The starting design is a 64-residue minibinder that rests two helices and their connecting loop against the Toprim domain of DNA topoisomerase 1 from Streptomyces coelicolor. All structures and binding effects here are computed, and only experiments could confirm them.

Target sequence: RRLVIVESPAKAKTIKGYLGPGYVVEASVGHIRDLPSGAAEVPEKYTGEVRRLGVDVEHDFQPIYVVNADKKSQVKKLKDLLKESDELFLATDEDREGEAIAWHLQEVLKPKIPVKRMVFHEIT

Starting design: DLIEYYPLDDDYVIIVRGDKEALKIFRRLIKAYEKYFFTKRRLLQILEFLENKGIFKFKVRRIQ

Predicted starting complex, target first:
């Protein structure tokens, strides 16, 4: 069984129509992690500029990414699907935003199965 | 001062002016921007922070 993750529900519907029954297609529904929008989202161990910027300028600009609260259920759903899958395909766009989504998905899901990029050029 | 630039996208370039050490800091920021997928907005916020601390000067220019 092959899990395909795309950026949006609209893309998932389109791609599901192209793929056969061996594929499960699911959307990430935007960015699953972001830099904190305010100090309240930053762990209390971080102080000063780190809390305000969401990055540690003294340690090679390391970011403090957080899983968005409204995406936690979607993350759980994707992890559950991943447990039933033999391969993971990341079918986000080939631009920087799509690559960012693919990167965040891998960092959060930590898949133990083969991961590949999948490209759809003719999706309207 | 030395000058370094970074093509932000098809439309804009970042231009940084500073000494050798300032440009090393800029290069580390750019590596992080690329490695950690910062938004352009956050990159600009960090550049403004560093400029306000006197590390370097920067500008963003349209490529046309």
């Amino acid at each position: 069984r092959r899990l395909v993750i795309v950026e949006s529900p609209a893309k998932a519907k389109t791609i599901k129509g192209y793929l056969g029954p061996g594929y499960v297609v699911e959307a990430s529904v935007g960015h699953i992690r972001d830099l904190p929008s305010g100090a309240a989202e930053v762990p209390e161990k971080y102080t000063g500029e780190v809390r305000r910027l969401g990055v540690d300028v003294e340690h090679d600009f390391q970011p403090i990414y957080v899983v968005n609260a409204d995406k936690k259920s979607q993350v759980k759903k994707l992890k559950d699907l991943l447990k039933e899958s033999d391969e993971l395909f990341l079918a986000t766009d080939e631009d920087r935003e799509g690559e960012a989504i693919a990167w965040h998905l891998q960092e959060v899901l930590k898949p133990k199965i083969p991961v590949k990029r999948m490209v759809f050029h003719e999706i309207t | 001062d030395l000058i370094e630039y970074y093509p932000l996208d098809d439309d804009y370039v970042i231009i940084v002016r500073g000494d050798k050490e300032a440009l090393k800091i800029f290069r580390r920021l750019i590596k992080a921007y690329e490695k950690y997928f910062f938004t352009k907005r956050r990159l600009l916020q960090i550049l403004e922070f560093l400029e306000n601390k006197g590390i370097f000067k920067f500008k963003v220019r349209r490529i046309q």

Binder residues L29, A32, F38, I46 and L50 gather around the target's F61, while the binder's R28 forms a salt bridge with neighbouring D60. The binder's Y33, Y36, F37 and F38 make backbone hydrogen bonds to target Y65 or R96. Each mutant is made from the incumbent, the best design so far, and compared with it.

What do D11→I and I46→L do to the binder? D11 lies in a loop with no lasting target contact, and I46, in the second helix, touches target V55 and F61.

Result: The mutant is a better predicted binder and becomes the incumbent. L46 meets target L53 and V55, while I11 stays off the interface. Leucine's shape may suit this hydrophobic patch better, though either substitution could be responsible.

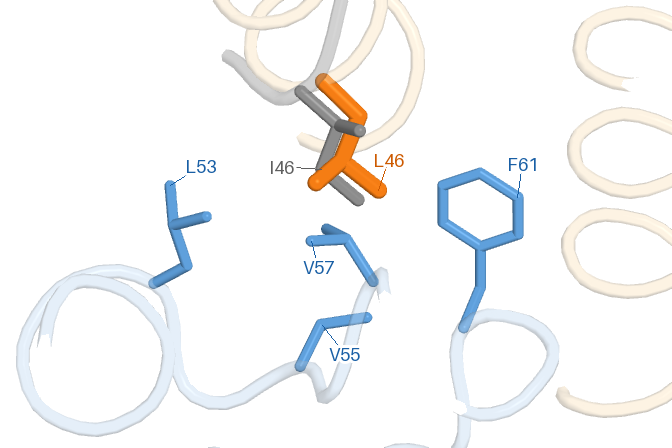
I46→L near target L53, V55, V57 and F61, with the old side chain gray, the new one orange and target residues blue. Throughout, dashed lines are the polar contacts of just the one model drawn; the discussion ignores those that don't recur across predictions.

How does the binder fare with E34→D, F38→E and R42→V? E34, in the first helix, grazes target R96. Loop residue F38 lies against target V55, F61 and P63, and R42, in the second helix, against target L35.

Result: It is predicted to bind far more weakly, and the incumbent stays. No reliable pose emerges. Placing a carboxylate among the hydrophobic neighbours of position 38 is a plausible cause, although the other substitutions may contribute.

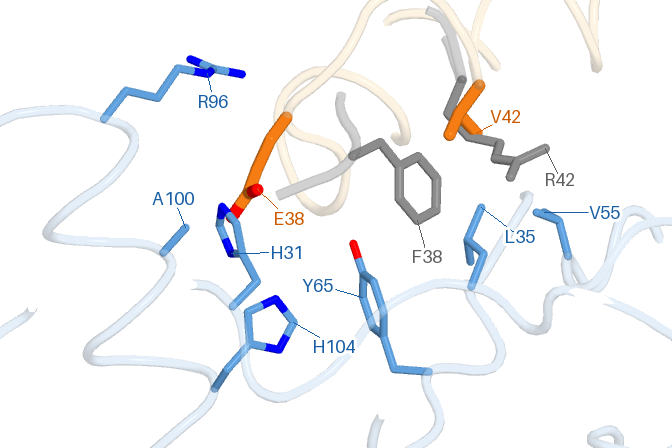
F38→E and R42→V, with target residues including L35, V55, Y65 and R96.

What about F38→L with F49→Y? Besides its hydrophobic contacts, binder F38 has a backbone hydrogen bond to target R96. Binder F49, in the second helix, rests on target E49, L53 and V57.

Result: The pair is predicted to be tolerated, with about the same binding, and is not carried forward. L38 keeps target P63 and the R96 bond but loses V55 and F61, while Y49 retains the old partners. Binder F37 regains the backbone hydrogen bond to target Y65 seen in the starting design, and binder R42 reaches target V55, perhaps offsetting the lost packing.

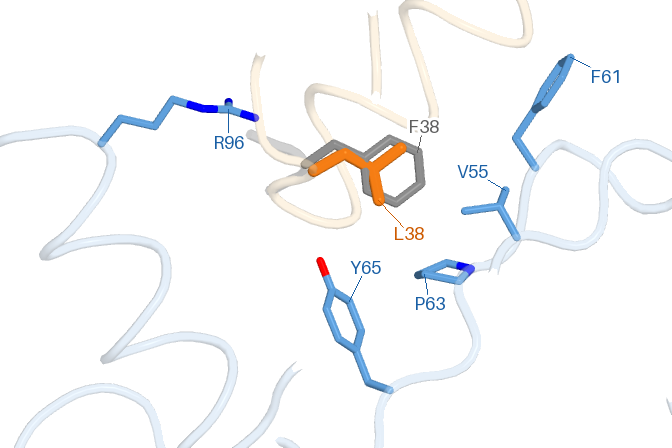
F38→L beside target V55, F61, P63, Y65 and R96.

What if F38→L comes with Q45→T? The phenylalanine again starts against target V55, F61 and P63, while Q45, in the binder's second helix, has no regular partner.

Result: This combination is predicted to stabilize the complex, and both substitutions are kept. Binder L38, F37 and R42 behave as in the previous mutant, and T45 brushes target L53. The difference between the two mutants points to gaining T45, retaining F49, or both, though so faint a contact explains little.

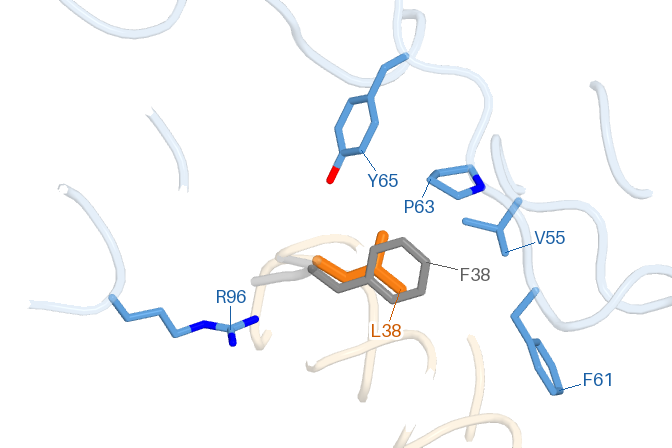
F38→L among target V55, F61, P63, Y65 and R96.

What follows from F37→M and R42→D? Binder loop residue F37 nestles against target R96, E99, A100 and W103. Binder R42 touches target L35 and V55 and hydrogen-bonds to the backbone of L53.

Result: Predicted binding is essentially unchanged, so the incumbent remains. M37 holds target A100, W103 and the backbone bond to Y65, while D42 touches only L35. Binder Y33 adds a hydrogen bond to target R96, and binder L38 adds contact with L35 and a backbone bond to Y65. These gains, with methionine's hydrophobic character, may balance the losses.

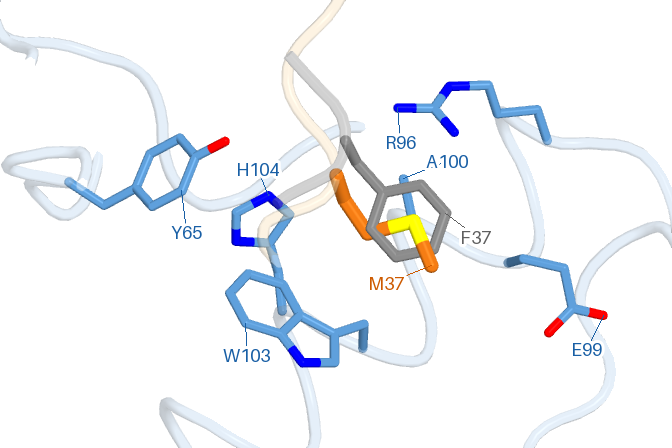
F37→M, with target residues including Y65, R96, A100 and W103.

How do Y33→W, Y36→R and L46→T affect the complex? In the binder's first helix, Y33 leans on target R96, and Y36 on target Q62, P63 and W103. L46 covers target L53 and V55.

Result: They are predicted to destabilize it greatly and are dropped. The binder can no longer be placed with confidence. Charge at 36 and a small polar group at 46 probably spoil hydrophobic packing, and tryptophan may not fit at 33.

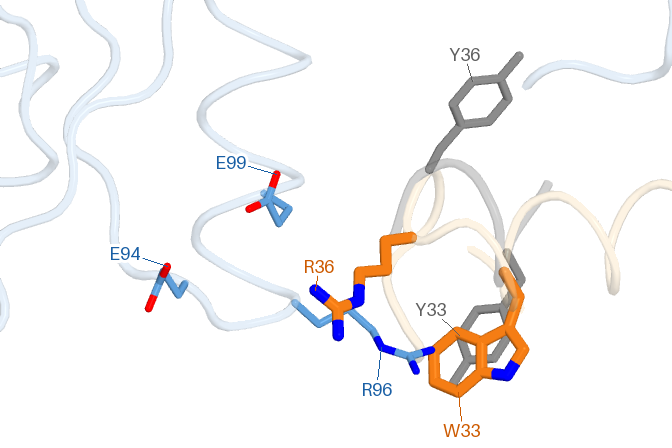
Y36→R and Y33→W near target E94, R96 and E99, with the old binder laid onto the new pose.

What happens when Y33→W is paired with L38→V? Both existing binder residues make backbone hydrogen bonds to target R96, and L38 also touches target P63.

Result: The mutant is a far poorer predicted binder and is set aside. Its position on the target is uncertain. The bulkier ring at 33 or the shorter, beta-branched valine at 38 could disturb the backbone that engages R96.

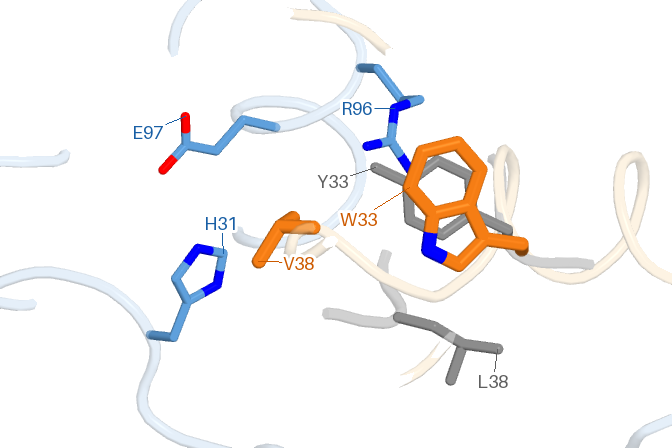
L38→V and Y33→W near target H31, R96 and E97, with the old binder overlaid on the new pose.

Where do Y33→F and F37→N lead? Both binder rings lie against target R96, and F37 also reaches target E99, A100 and W103.

Result: Together they are predicted to be severely damaging, and neither is kept. There is no dependable binding arrangement to inspect. Small, polar asparagine seems a poor replacement for the hydrophobic surface at 37, though losing the hydroxyl at 33 may also matter.

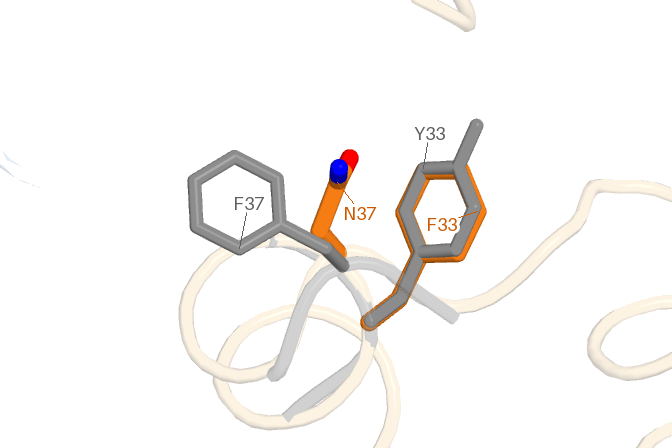
F37→N and Y33→F, with the old binder superimposed on the new pose.

What is the effect of F37→Q with L50→Y? Binder F37 occupies the patch around target A100 and W103, and L50, in the second helix, touches target F61.

Result: Much weaker binding is predicted, leaving the incumbent in place. No convincing pose is found. Glutamine is close in size to the methionine tolerated earlier, which suggests a problem with polarity, but tyrosine could also crowd target F61.

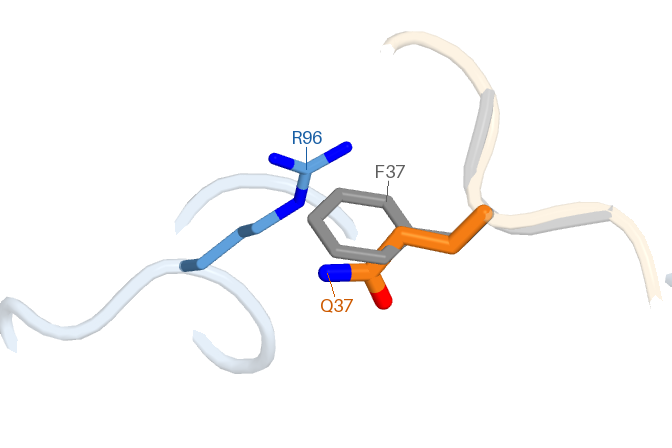
F37→Q near target R96, with the old binder laid over the new pose.

How does I11→D combine with F49→Y? Binder I11, which returns here to its starting identity, has no persistent target contact. F49 sits on target E49, L53 and V57.

Result: This is a poorer predicted binder, and it is not adopted. Y49 keeps the same partners, D11 stays off the interface, and binder D9 gains a hydrogen bond to the backbone of target R96. The contacts do not explain the decline. I11 is part of an earlier predicted gain, so an indirect role for it is possible.

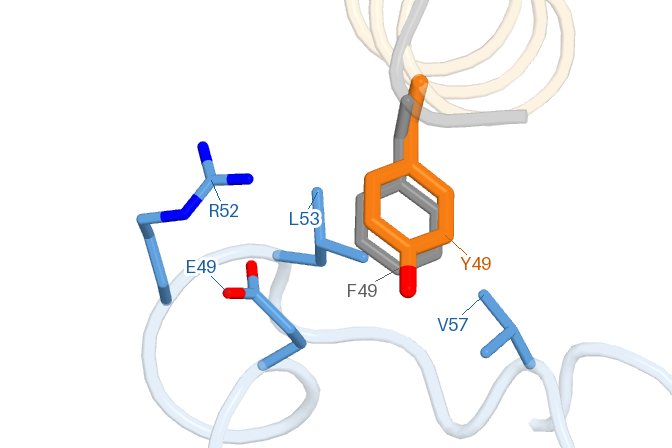
F49→Y beside target E49, R52, L53 and V57.

How does the complex respond to Y33→D and F49→N? Binder Y33 leans on target R96, and binder F49 on target E49, L53 and V57.

Result: The substitutions are predicted to be highly damaging and are discarded. No trustworthy pose remains. Two small polar side chains probably cannot replace the packing of two rings, even with aspartate near the target's arginine.

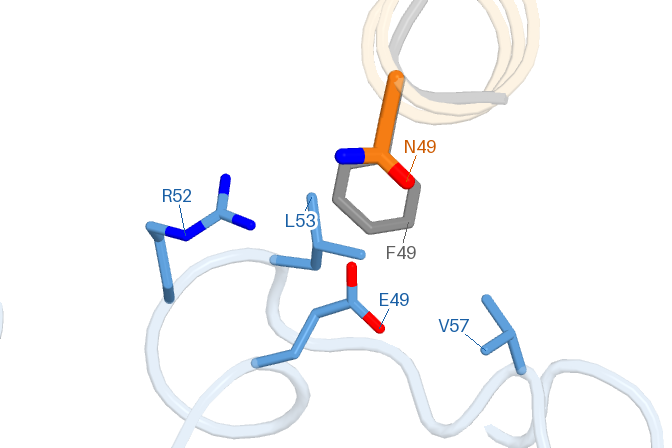
F49→N beside target E49, R52, L53 and V57.

What do P7→K, T39→P and F49→Y do together? Neither P7, in the binder's first strand, nor T39, in the loop between the helices, touches the target consistently. F49 still rests on target E49, L53 and V57.

Result: The mutant is predicted to bind more tightly and takes over as the incumbent. P39 now meets target L35, K7 has no steady partner, Y49 keeps the existing contacts, and binder R42 loses target V55. Proline may help by adding packing and stiffening the loop. Tyrosine is a less likely source, since its earlier mutants bring no gain, but none of the three is tested alone.

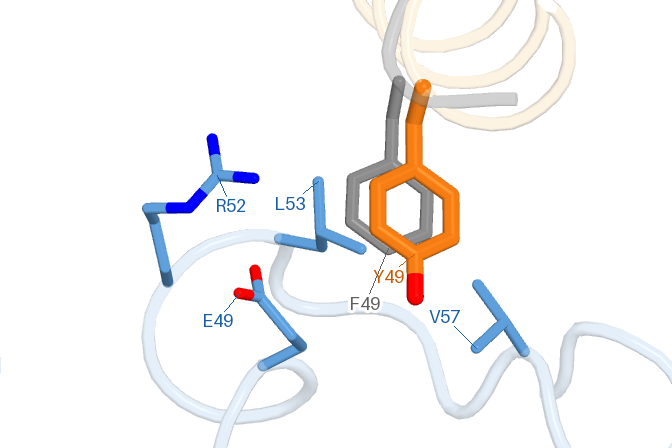
F49→Y with target E49, R52, L53 and V57.

What comes of R28→F and F37→E? R28, in the binder's first helix, pairs with target D60 and touches F61. Binder F37 lies against target R96, E99, A100 and W103.

Result: The complex is predicted to be strongly destabilized, so the incumbent stands. The binder's placement is unreliable. Phenylalanine cannot form the salt bridge, and glutamate would bring negative charge to a partly hydrophobic patch beside target E99. Either could account for the loss.

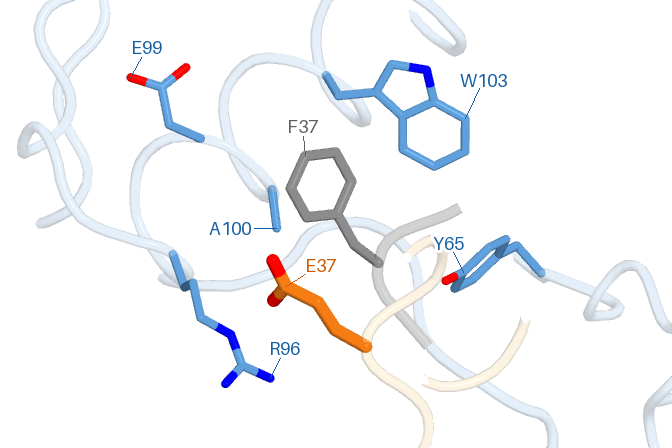
F37→E with target Y65, R96, E99, A100 and W103.

How do R42→V and L46→V fare? Binder R42 touches target L35 and hydrogen-bonds to the L53 backbone, and binder L46 covers target L53 and V55.

Result: The mutant is predicted to bind more weakly and is not kept. V42 retains target L35 without the hydrogen bond, V46 shifts to target F61, and binder L38 picks up V55. The shorter side chains probably leave target L53 less well covered.

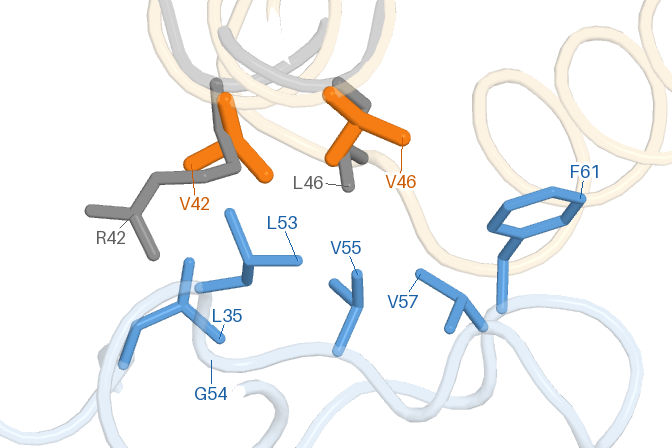
R42→V and L46→V near target L35, L53, G54, V55, V57 and F61.

The best design overall carries P7→K, D11→I, F38→L, T39→P, Q45→T, I46→L and F49→Y. It is a far better predicted binder than the start, with a confidently modelled interface.

Final design: DLIEYYKLDDIYVIIVRGDKEALKIFRRLIKAYEKYFLPKRRLLTLLEYLENKGIFKFKVRRIQ

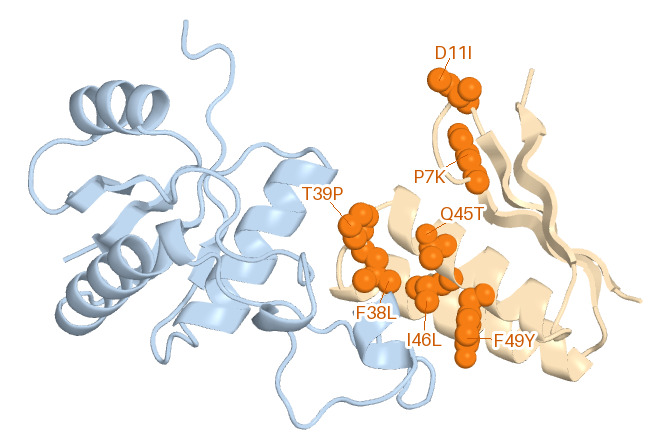
The final complex, with the target pale blue, the binder pale orange and side chains that differ from the start as orange spheres.

What does this target want from a binder? The predictions favor hydrophobic residues at binder positions 29, 32 and 50 around target F61, with R28 pairing with target D60. Binder Y33, Y36, F37 and L38 combine packing with backbone bonds to target Y65 and R96, and methionine at 37 or phenylalanine at 38 also appears acceptable. Binder P39 and R42 cover target L35, while leucine at 46 and an aromatic ring at 49 cover target L53, V55 and V57. The predictions disfavor polar or charged side chains at 37 and 38, replacing Y33, and shrinking position 46, although each preference is inferred from substitutions made in combination.